# Mutations in a minibinder against a DUF538 family protein

The target is a DUF538 family protein from flowering plants (Mesangiospermae), and the sequence used may represent a single domain of it. The binding site combines the loop residues Glu95, Leu96, Val97, Leu98, Trp99, Pro100, Pro101 and Ala121 with the strand residues Leu120, Gly122, Ile123 and Lys125.

Target sequence: MAEKEGGMVKKGHDEGLKLAVSILQKFELPQGVLPLAGVIEVGFVESTGYMWIVQEKKVEHEFKLISKLVSYDNEITGYIEKKRIKKLKGVKAKELVLWPPVSEITVDEPPTGKIHFKSLAGITKTFPVEAFA

The starting design is a helical minibinder of 66 residues: NEALRAFLMRIFENATSLELAREFKEFLEENMASMSPDERAILQRFIELVERKIARFEAEEAEAHQ

The two are predicted to dock like this:
């Protein structure tokens, strides 16, 4: 909506995925945090860091190194900055029978090899960055 | 369902603002339909707890603006 105004847009899987990977690389984030499939559109607003990703359908992905099941909605949005995704929407990590949302992803600066996923009430889980390579 | 109660209690205890408490309530409501009856009863109890927290936060906010 208004957040998308002035954004660069790439449509189709190949061009959309290329843009998403390039944004994550530019901001020093591991591309594996967003294992995209069937990408319809990716957009990015340079001035605000707002990124949106539209996929054909919801994706559930298992990160086997850490035994975590994560769901990625058909639309994912967030604000991208160096080593951080803020106000993340469309990503949930399974905990017991529940699907708490992931609201922020952070990589340590200076590097520690760790990546942090923030959820409800600021509760944070920490994993090796290699799980998302 | 001791693990489920413990997980929800940790979130409830850390819901220390109006925004966080409202977010937790929405989460509980969104997950209710996919639960077993016993799990639903647990989630419903936490909805009631967080509603009292929300009411307290709303009252504090209203007083601060007098």
């Amino acid at each position: 909506m208004a957040e998308k105004e002035g954004g660069m847009v790439k449509k189709g899987h190949d061009e959309g995925l290329k843009l998403a990977v390039s944004i994550l690389q530019k901001f020093e984030l591991p591309q594996g945090v967003l294992p995209l499939a069937g990408v319809i559109e990716v957009g990015f607003v340079e001035s605000t860091g707002y990124m949106w990703i539209v996929q054909e359908k919801k994706v559930e992905h298992e990160f086997k190194l850490i035994s975590k099941l994560v769901s990625y909605d058909n639309e994912i949005t967030g604000y991208i900055e160096k080593k951080r995704i803020k106000k993340l929407k469309g990503v949930k990590a399974k905990e017991l029978v529940l699907w708490p949302p992931v609201s922020e992803i952070t990589v340590d600066e200076p590097p520690t090899g760790k990546i942090h996923f923030k959820s409800l009430a600021g509760i944070t889980k920490t994993f090796p960055v290699e799980a998302f390579a | 369902n001791e693990a489920l109660r413990a997980f929800l209690m940790r979130i409830f205890e850390n819901a220390t603002s109006l925004e966080l408490a409202r977010e937790f309530k929405e989460f509980l409501e969104e997950n209710m339909a996919s639960m077993s009856p016993d799990e639903r009863a647990i989630l419903q109890r936490f909805i009631e707890l967080v509603e009292r927290k929300i009411a307290r936060f709303e009252a504090e906010e209203a007083e601060a603006h007098q």

All structures and binding outcomes described here are predicted by computer, and none has been measured. Each mutant is built on the best design so far and compared with it. Mutations always refer to binder residues.

## Leu20 to Gln and Phe27 to Met

With these two mutations in helix 2, predicted affinity is higher. Gln20 rests against the target's Ala121, as leucine did. The flexible Met27 keeps the ring's contacts with target Leu98, Pro101 and Leu120 but gives up Pro100. Elsewhere, binder Leu4 gains target Val97 and binder Glu23 loses Leu120. These shifts do not clearly explain the gain, and both mutations are carried forward.

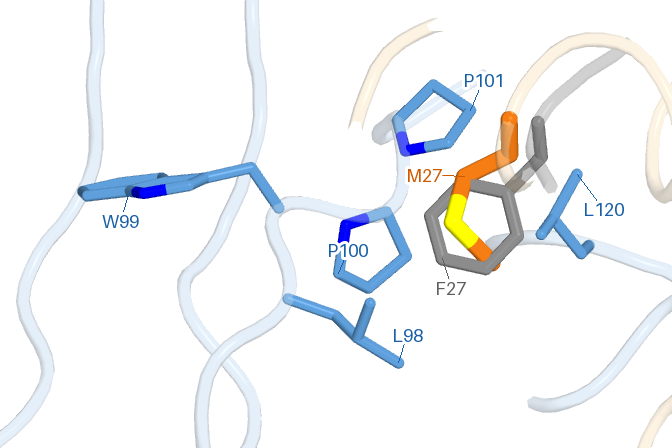
Phe27 to Met beside target Leu98, Trp99, Pro100, Pro101 and Leu120, with the old side chain gray, the new one orange and target residues blue. Each close-up shows one of several predicted models, with close polar atoms joined by dashes; the description keeps to bonds found in a majority of the models.

## Arg10 to Ile and Met35 to Glu

This mutant is a poorer predicted binder and is set aside. In helix 1, Arg10 lay against the target's Ile123, which the shorter isoleucine only grazes. In the loop, Met35 touched target Val97, whereas glutamate makes no lasting contact. Lost nonpolar contact at either position could account for the decline.

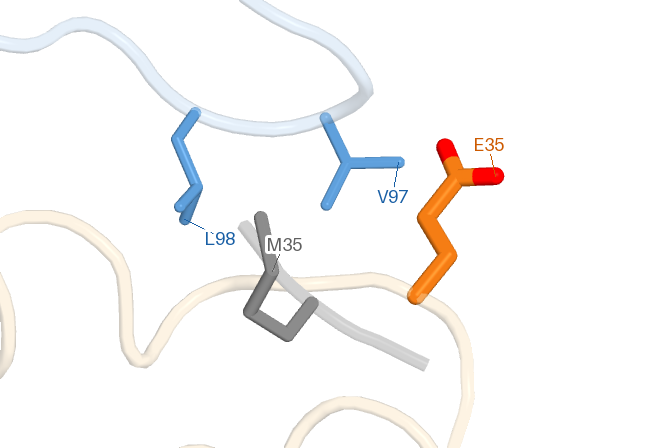
Met35 to Glu, with target Val97 and Leu98.

## Phe7 to His and Phe24 to Leu

The pair ranks lower and is not kept. Phe7, in helix 1, lay against the target's Glu95, Leu96 and Leu98. Histidine hydrogen-bonds to Glu95 and retains Leu96, but loses Leu98. Binder Asn14 gains Ile123, while Arg10 nears the similarly charged target Lys125. Position 24 only skims Leu120 with either side chain, so the smaller, more polar ring at 7 is the likelier cause.

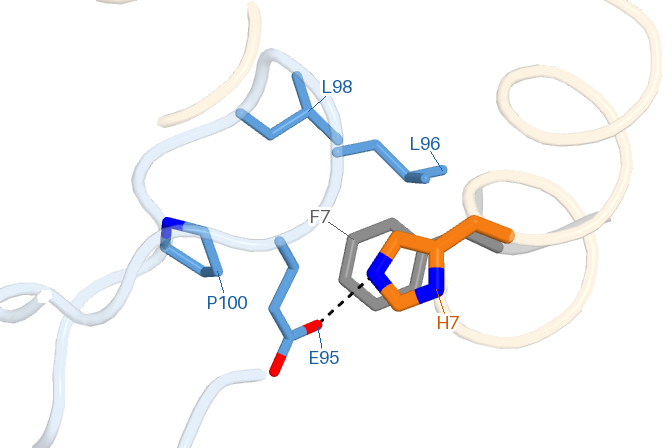
Phe7 to His, with target Glu95, Leu96, Leu98 and Pro100.

## Glu23 to His and Met27 to Leu

Predicted affinity is much lower, and both helix 2 mutations are dropped. Position 23 stays marginal to the target's Leu120. Leu27 keeps Leu120 and gains Pro100 but loses Leu98 and Pro101, perhaps because its branched side chain cannot span the patch as methionine does. Binder Ile11 also loses Leu120, and Leu43 loses Leu98.

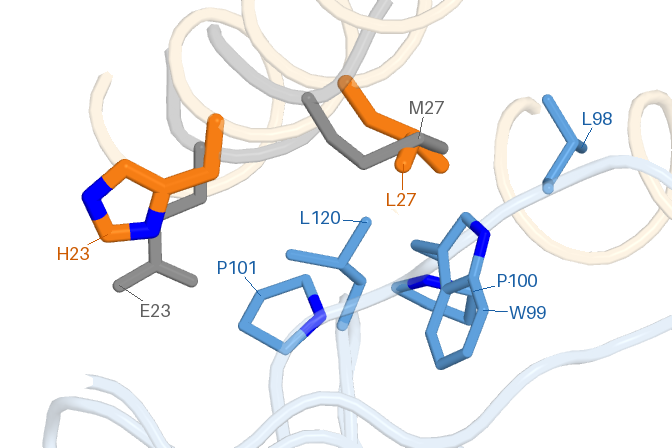
Met27 to Leu and Glu23 to His, with target Leu98, Trp99, Pro100, Pro101 and Leu120.

## Ala3 to Gly and Glu39 to Asp

These mutations are predicted to destabilize the complex and are not retained. Removing the methyl group of Ala3 in helix 1 leaves little contact with the target's Leu96. Shortening Glu39 in helix 3 keeps its charge but nearly withdraws it from target Val97. This mutant alone cannot show which loss matters.

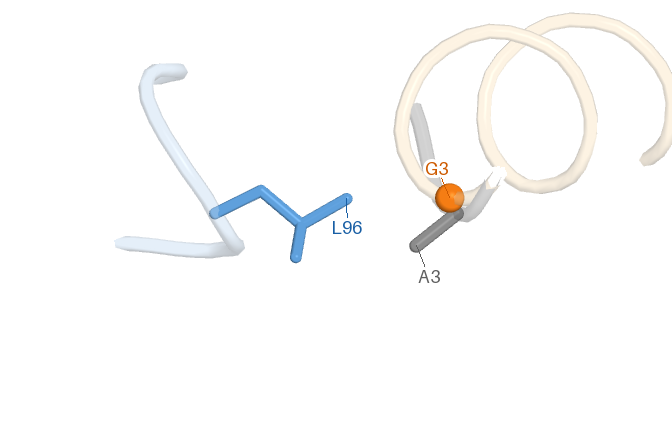
Ala3 to Gly, with target Leu96.

## Met35 to Gln and Leu43 to Tyr

The mutant ranks far lower and is discarded. Previously, Met35 in the loop touched the target's Val97, and Leu43 in helix 3 touched Leu98. The new complex cannot be modelled reliably, so its contacts are unknown. A more polar residue at 35 or crowding by tyrosine might be responsible.

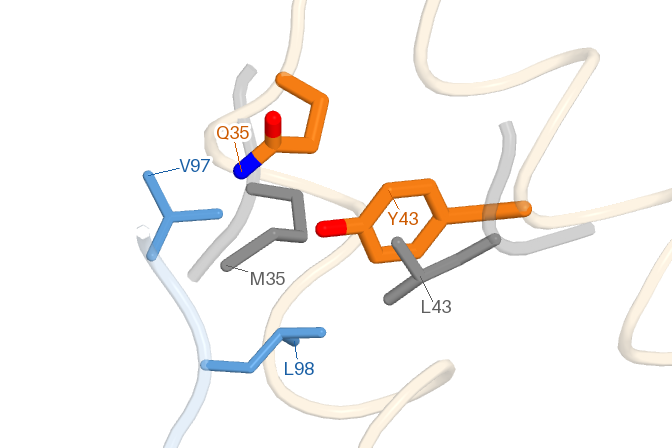
Met35 to Gln and Leu43 to Tyr, with target Val97 and Leu98.

## Leu8 to Gln and Phe24 to Leu

This combination is a much poorer predicted binder and is rejected. Leu8 in helix 1 lay against the target's Leu98, but polar glutamine finds no stable partner on the target. Although binder Leu28 gains Leu98, Phe7 loses Leu96, Ile11 loses Leu120, and Arg10 approaches Lys125. Position 24 remains peripheral, which points to Gln8, though Leu24 could disturb the binder's own fold.

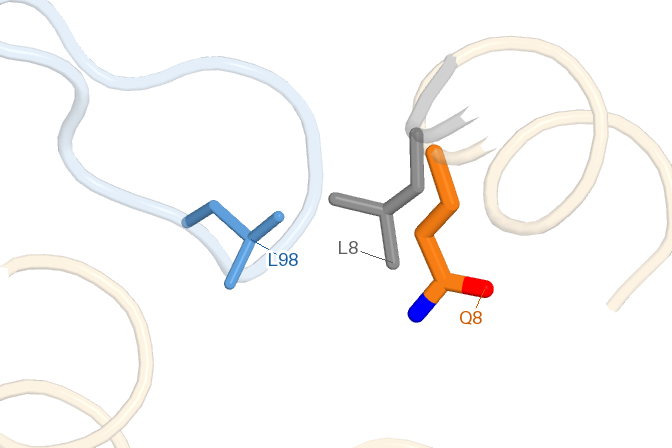
Leu8 to Gln, with target Leu98.

## Ala15 to Gln and Glu30 to Arg

Predicted affinity falls sharply, so neither mutation is kept. Loop position 15 hardly meets the target's Ala121 before or after. In helix 2, Glu30 only brushed target Lys92, whereas arginine presses against it and brings two positive charges together. Repulsion is a plausible explanation.

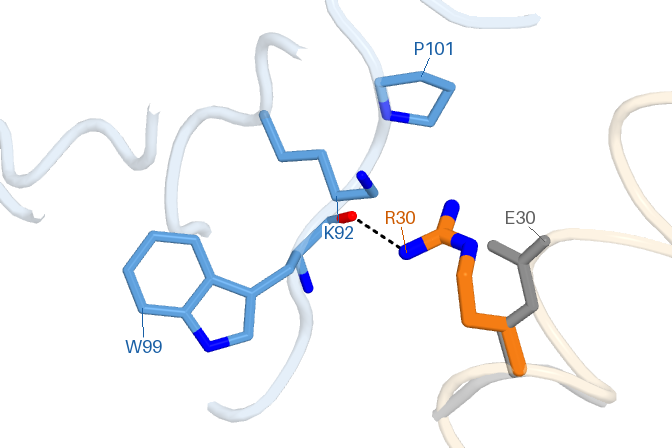
Glu30 to Arg, with target Lys92, Trp99 and Pro101.

## Leu8 to Ile and Leu43 to Lys

The mutant ranks lower and is not adopted. Both new side chains still touch the target's Leu98, but other contacts rearrange. Binder Phe7, Asn14 and Glu23 gain Pro100, Ala121 and Pro101, respectively, while Ala3 loses Leu96, Gln20 loses Ala121 and Met27 loses Pro101. Altered branching at 8, or a charge beside Leu98, may seat the binder less well.

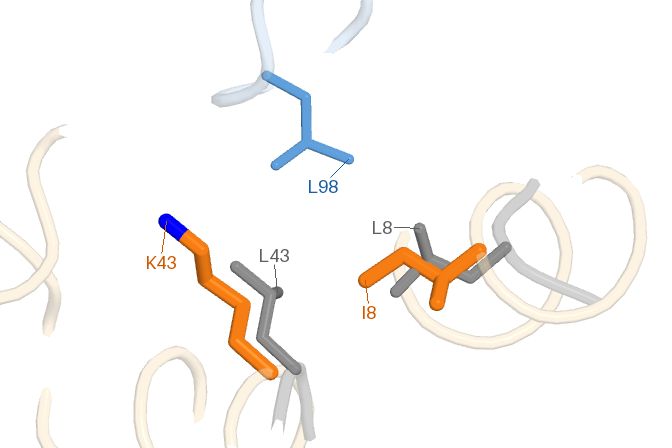
Leu8 to Ile and Leu43 to Lys, with target Leu98.

## Met27 to Phe and Asn31 to Gln

Together, these helix 2 mutations are predicted to stabilize the complex. The restored Phe27 adds the target's Trp99 and Pro100 to Leu98, Pro101 and Leu120; flat aromatic rings generally sit well against prolines. Gln31 preserves asparagine's contact with Leu98 and its hydrogen bond to the Trp99 backbone. Binder Asn14 gains Ile123 and Glu23 regains Leu120, while Leu43 loses Leu98. The credit cannot be divided, and this mutant becomes the best design so far.

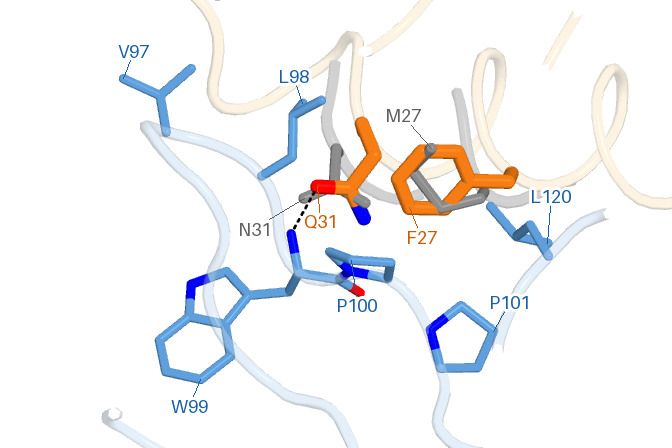
Met27 to Phe and Asn31 to Gln, with target Val97, Leu98, Trp99, Pro100, Pro101 and Leu120.

## Phe7 to Arg and Gln31 to Asn

The result is a poorer predicted binder, which is set aside. Arg7 forms a salt bridge with the target's Glu95, but abandons Leu96 and Leu98 and lies near the positive Lys125. Asn31 keeps the backbone hydrogen bond but loses Leu98, as does binder Met35. The salt bridge apparently does not make up for these changes.

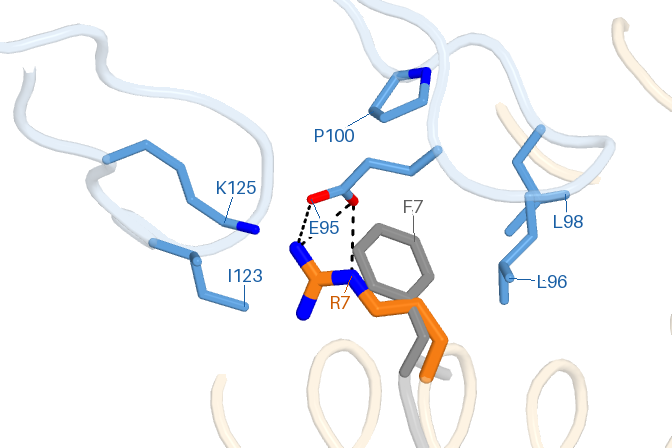
Phe7 to Arg, with target Glu95, Leu96, Leu98, Pro100, Ile123 and Lys125.

## Ala3 to Gly and Phe7 to Tyr

Predicted affinity is essentially unchanged, and the best design so far stands. Both positions largely give up the target's Leu96, while the tyrosine ring holds on to Glu95 and Leu98. Leu96 therefore seems dispensable. The tolerance of Gly3 here also hints that Asp39 caused the earlier decline, although the surrounding sequence differs.

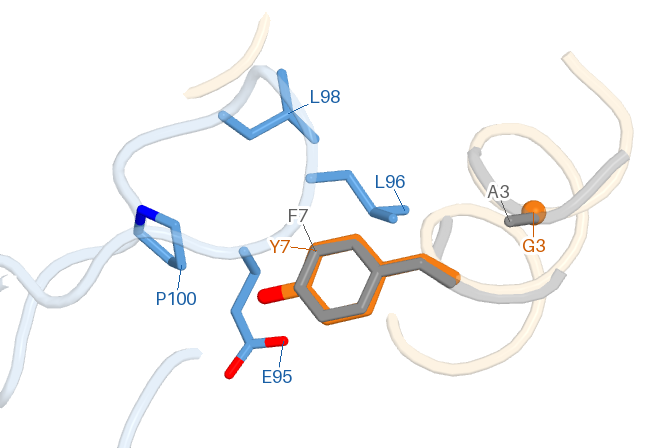
Phe7 to Tyr and Ala3 to Gly, with target Glu95, Leu96, Leu98 and Pro100.

## Glu23 to Ile and Phe27 to Leu

This mutant ranks much lower and is dropped. Ile23 touches the target's Leu120, as glutamate did, but Leu27 retains only Pro100 and Leu120, losing Leu98, Trp99 and Pro101. Binder Asn14 moves from Ile123 to Ala121 and Gln31 gains Trp99, while Gln20 loses Ala121 and Met35 loses Leu98. Leucine again appears to cover too little of the patch, although both Leu27 mutants also replace Glu23.

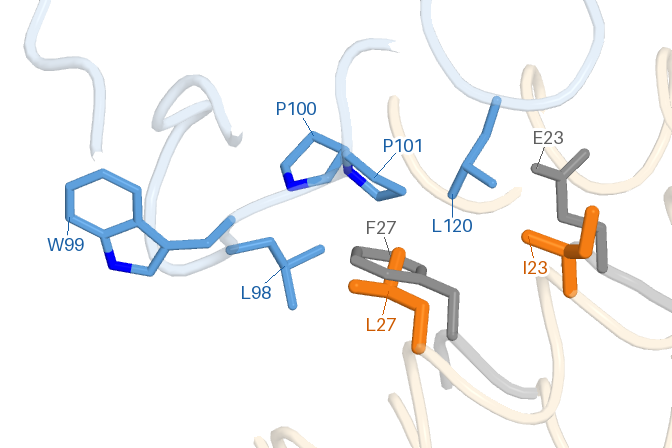
Phe27 to Leu and Glu23 to Ile, with target Leu98, Trp99, Pro100, Pro101 and Leu120.

## Arg10 to Lys and Leu43 to Phe

Predicted affinity is lower, and the pair is not kept. Lys10 maintains contact with the target's Ile123 without arginine's close approach to Lys125, and Phe43 reaches Leu98, which leucine had only skimmed. However, binder Leu8 loses Leu98 and Glu39 loses Val97, suggesting that the larger ring displaces other useful contacts.

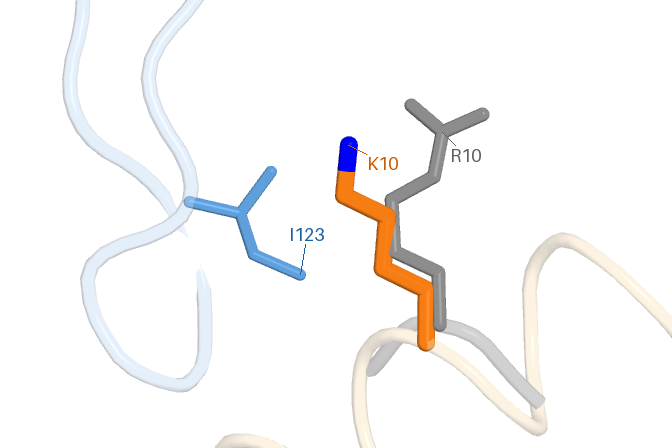
Arg10 to Lys, with target Ile123.

## Ile11 to Glu and Phe27 to Trp

These mutations are predicted to destabilize the complex greatly and are discarded. Glu11, in helix 1, keeps the target's Ile123 and hydrogen-bonds to Ser119. Trp27 covers Leu98 through Pro101 and hydrogen-bonds to the Trp99 backbone. Both positions, however, lose Leu120. That loss, or the cost of placing a charge on a nonpolar surface, probably outweighs the new bonds.

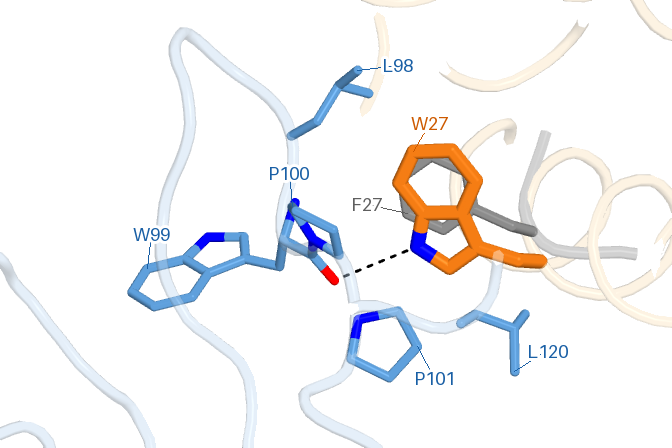
Phe27 to Trp, with target Leu98, Trp99, Pro100, Pro101 and Leu120.

## Phe7 to Tyr and Ile11 to Val

The mutant ranks about level with the best design so far and does not replace it. Tyr7 again keeps the target's Glu95 and Leu98 while releasing Leu96. Valine, smaller than isoleucine but still nonpolar, reaches both Leu120 and Ile123, which may explain why it is tolerated.

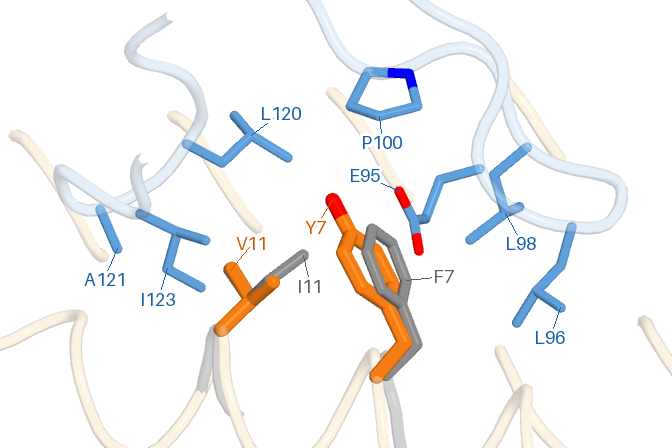
Phe7 to Tyr and Ile11 to Val, with target Glu95, Leu96, Leu98, Pro100, Leu120, Ala121 and Ile123.

## The final design

The best design overall comes from the Met27 to Phe and Asn31 to Gln mutant. Because position 27 has returned to phenylalanine, it differs from the start only by Leu20 to Gln and Asn31 to Gln. It is a far better predicted binder than the starting design, and its interface is modelled with confidence.

Final sequence: NEALRAFLMRIFENATSLEQAREFKEFLEEQMASMSPDERAILQRFIELVERKIARFEAEEAEAHQ

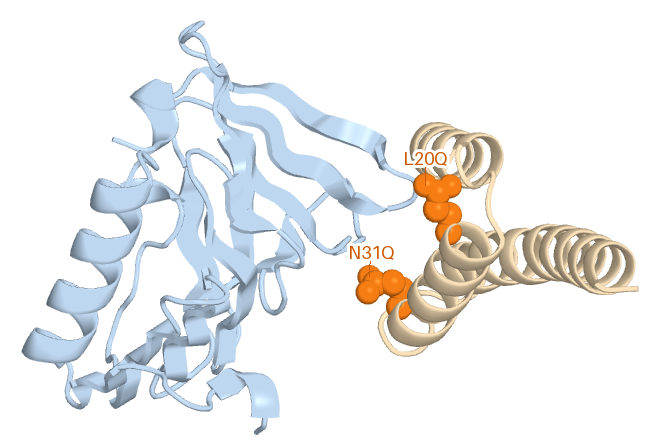
The final complex, with the target pale blue, the binder pale orange and the side chains that differ from the start as orange spheres.

## What the target asks of a binder

The predictions favor nonpolar coverage of the target's Leu98, Pro100, Pro101 and Leu120. Since mutations came in pairs, preferences at single positions are inferences. The binder's interface appears to rest on an aromatic Phe or Tyr at 7, Leu at 8, a branched nonpolar Ile or Val at 11, and Phe or Met at 27. Gln20 beside target Ala121 and Gln31 beside Leu98 are favored together, with the latter hydrogen-bonding to the Trp99 backbone. Long side chains seem useful at the edges, where Arg10 reaches target Ile123 and Met35 and Glu39 reach Val97.

The predictions disfavor trading nonpolar contact for hydrogen bonds or salt bridges at binder positions 7 and 11. They also argue against Gln at 8, Leu and possibly Trp at 27, polar residues at 35, bulky or charged residues at 43, and a positive charge at 30 facing the target's Lys92.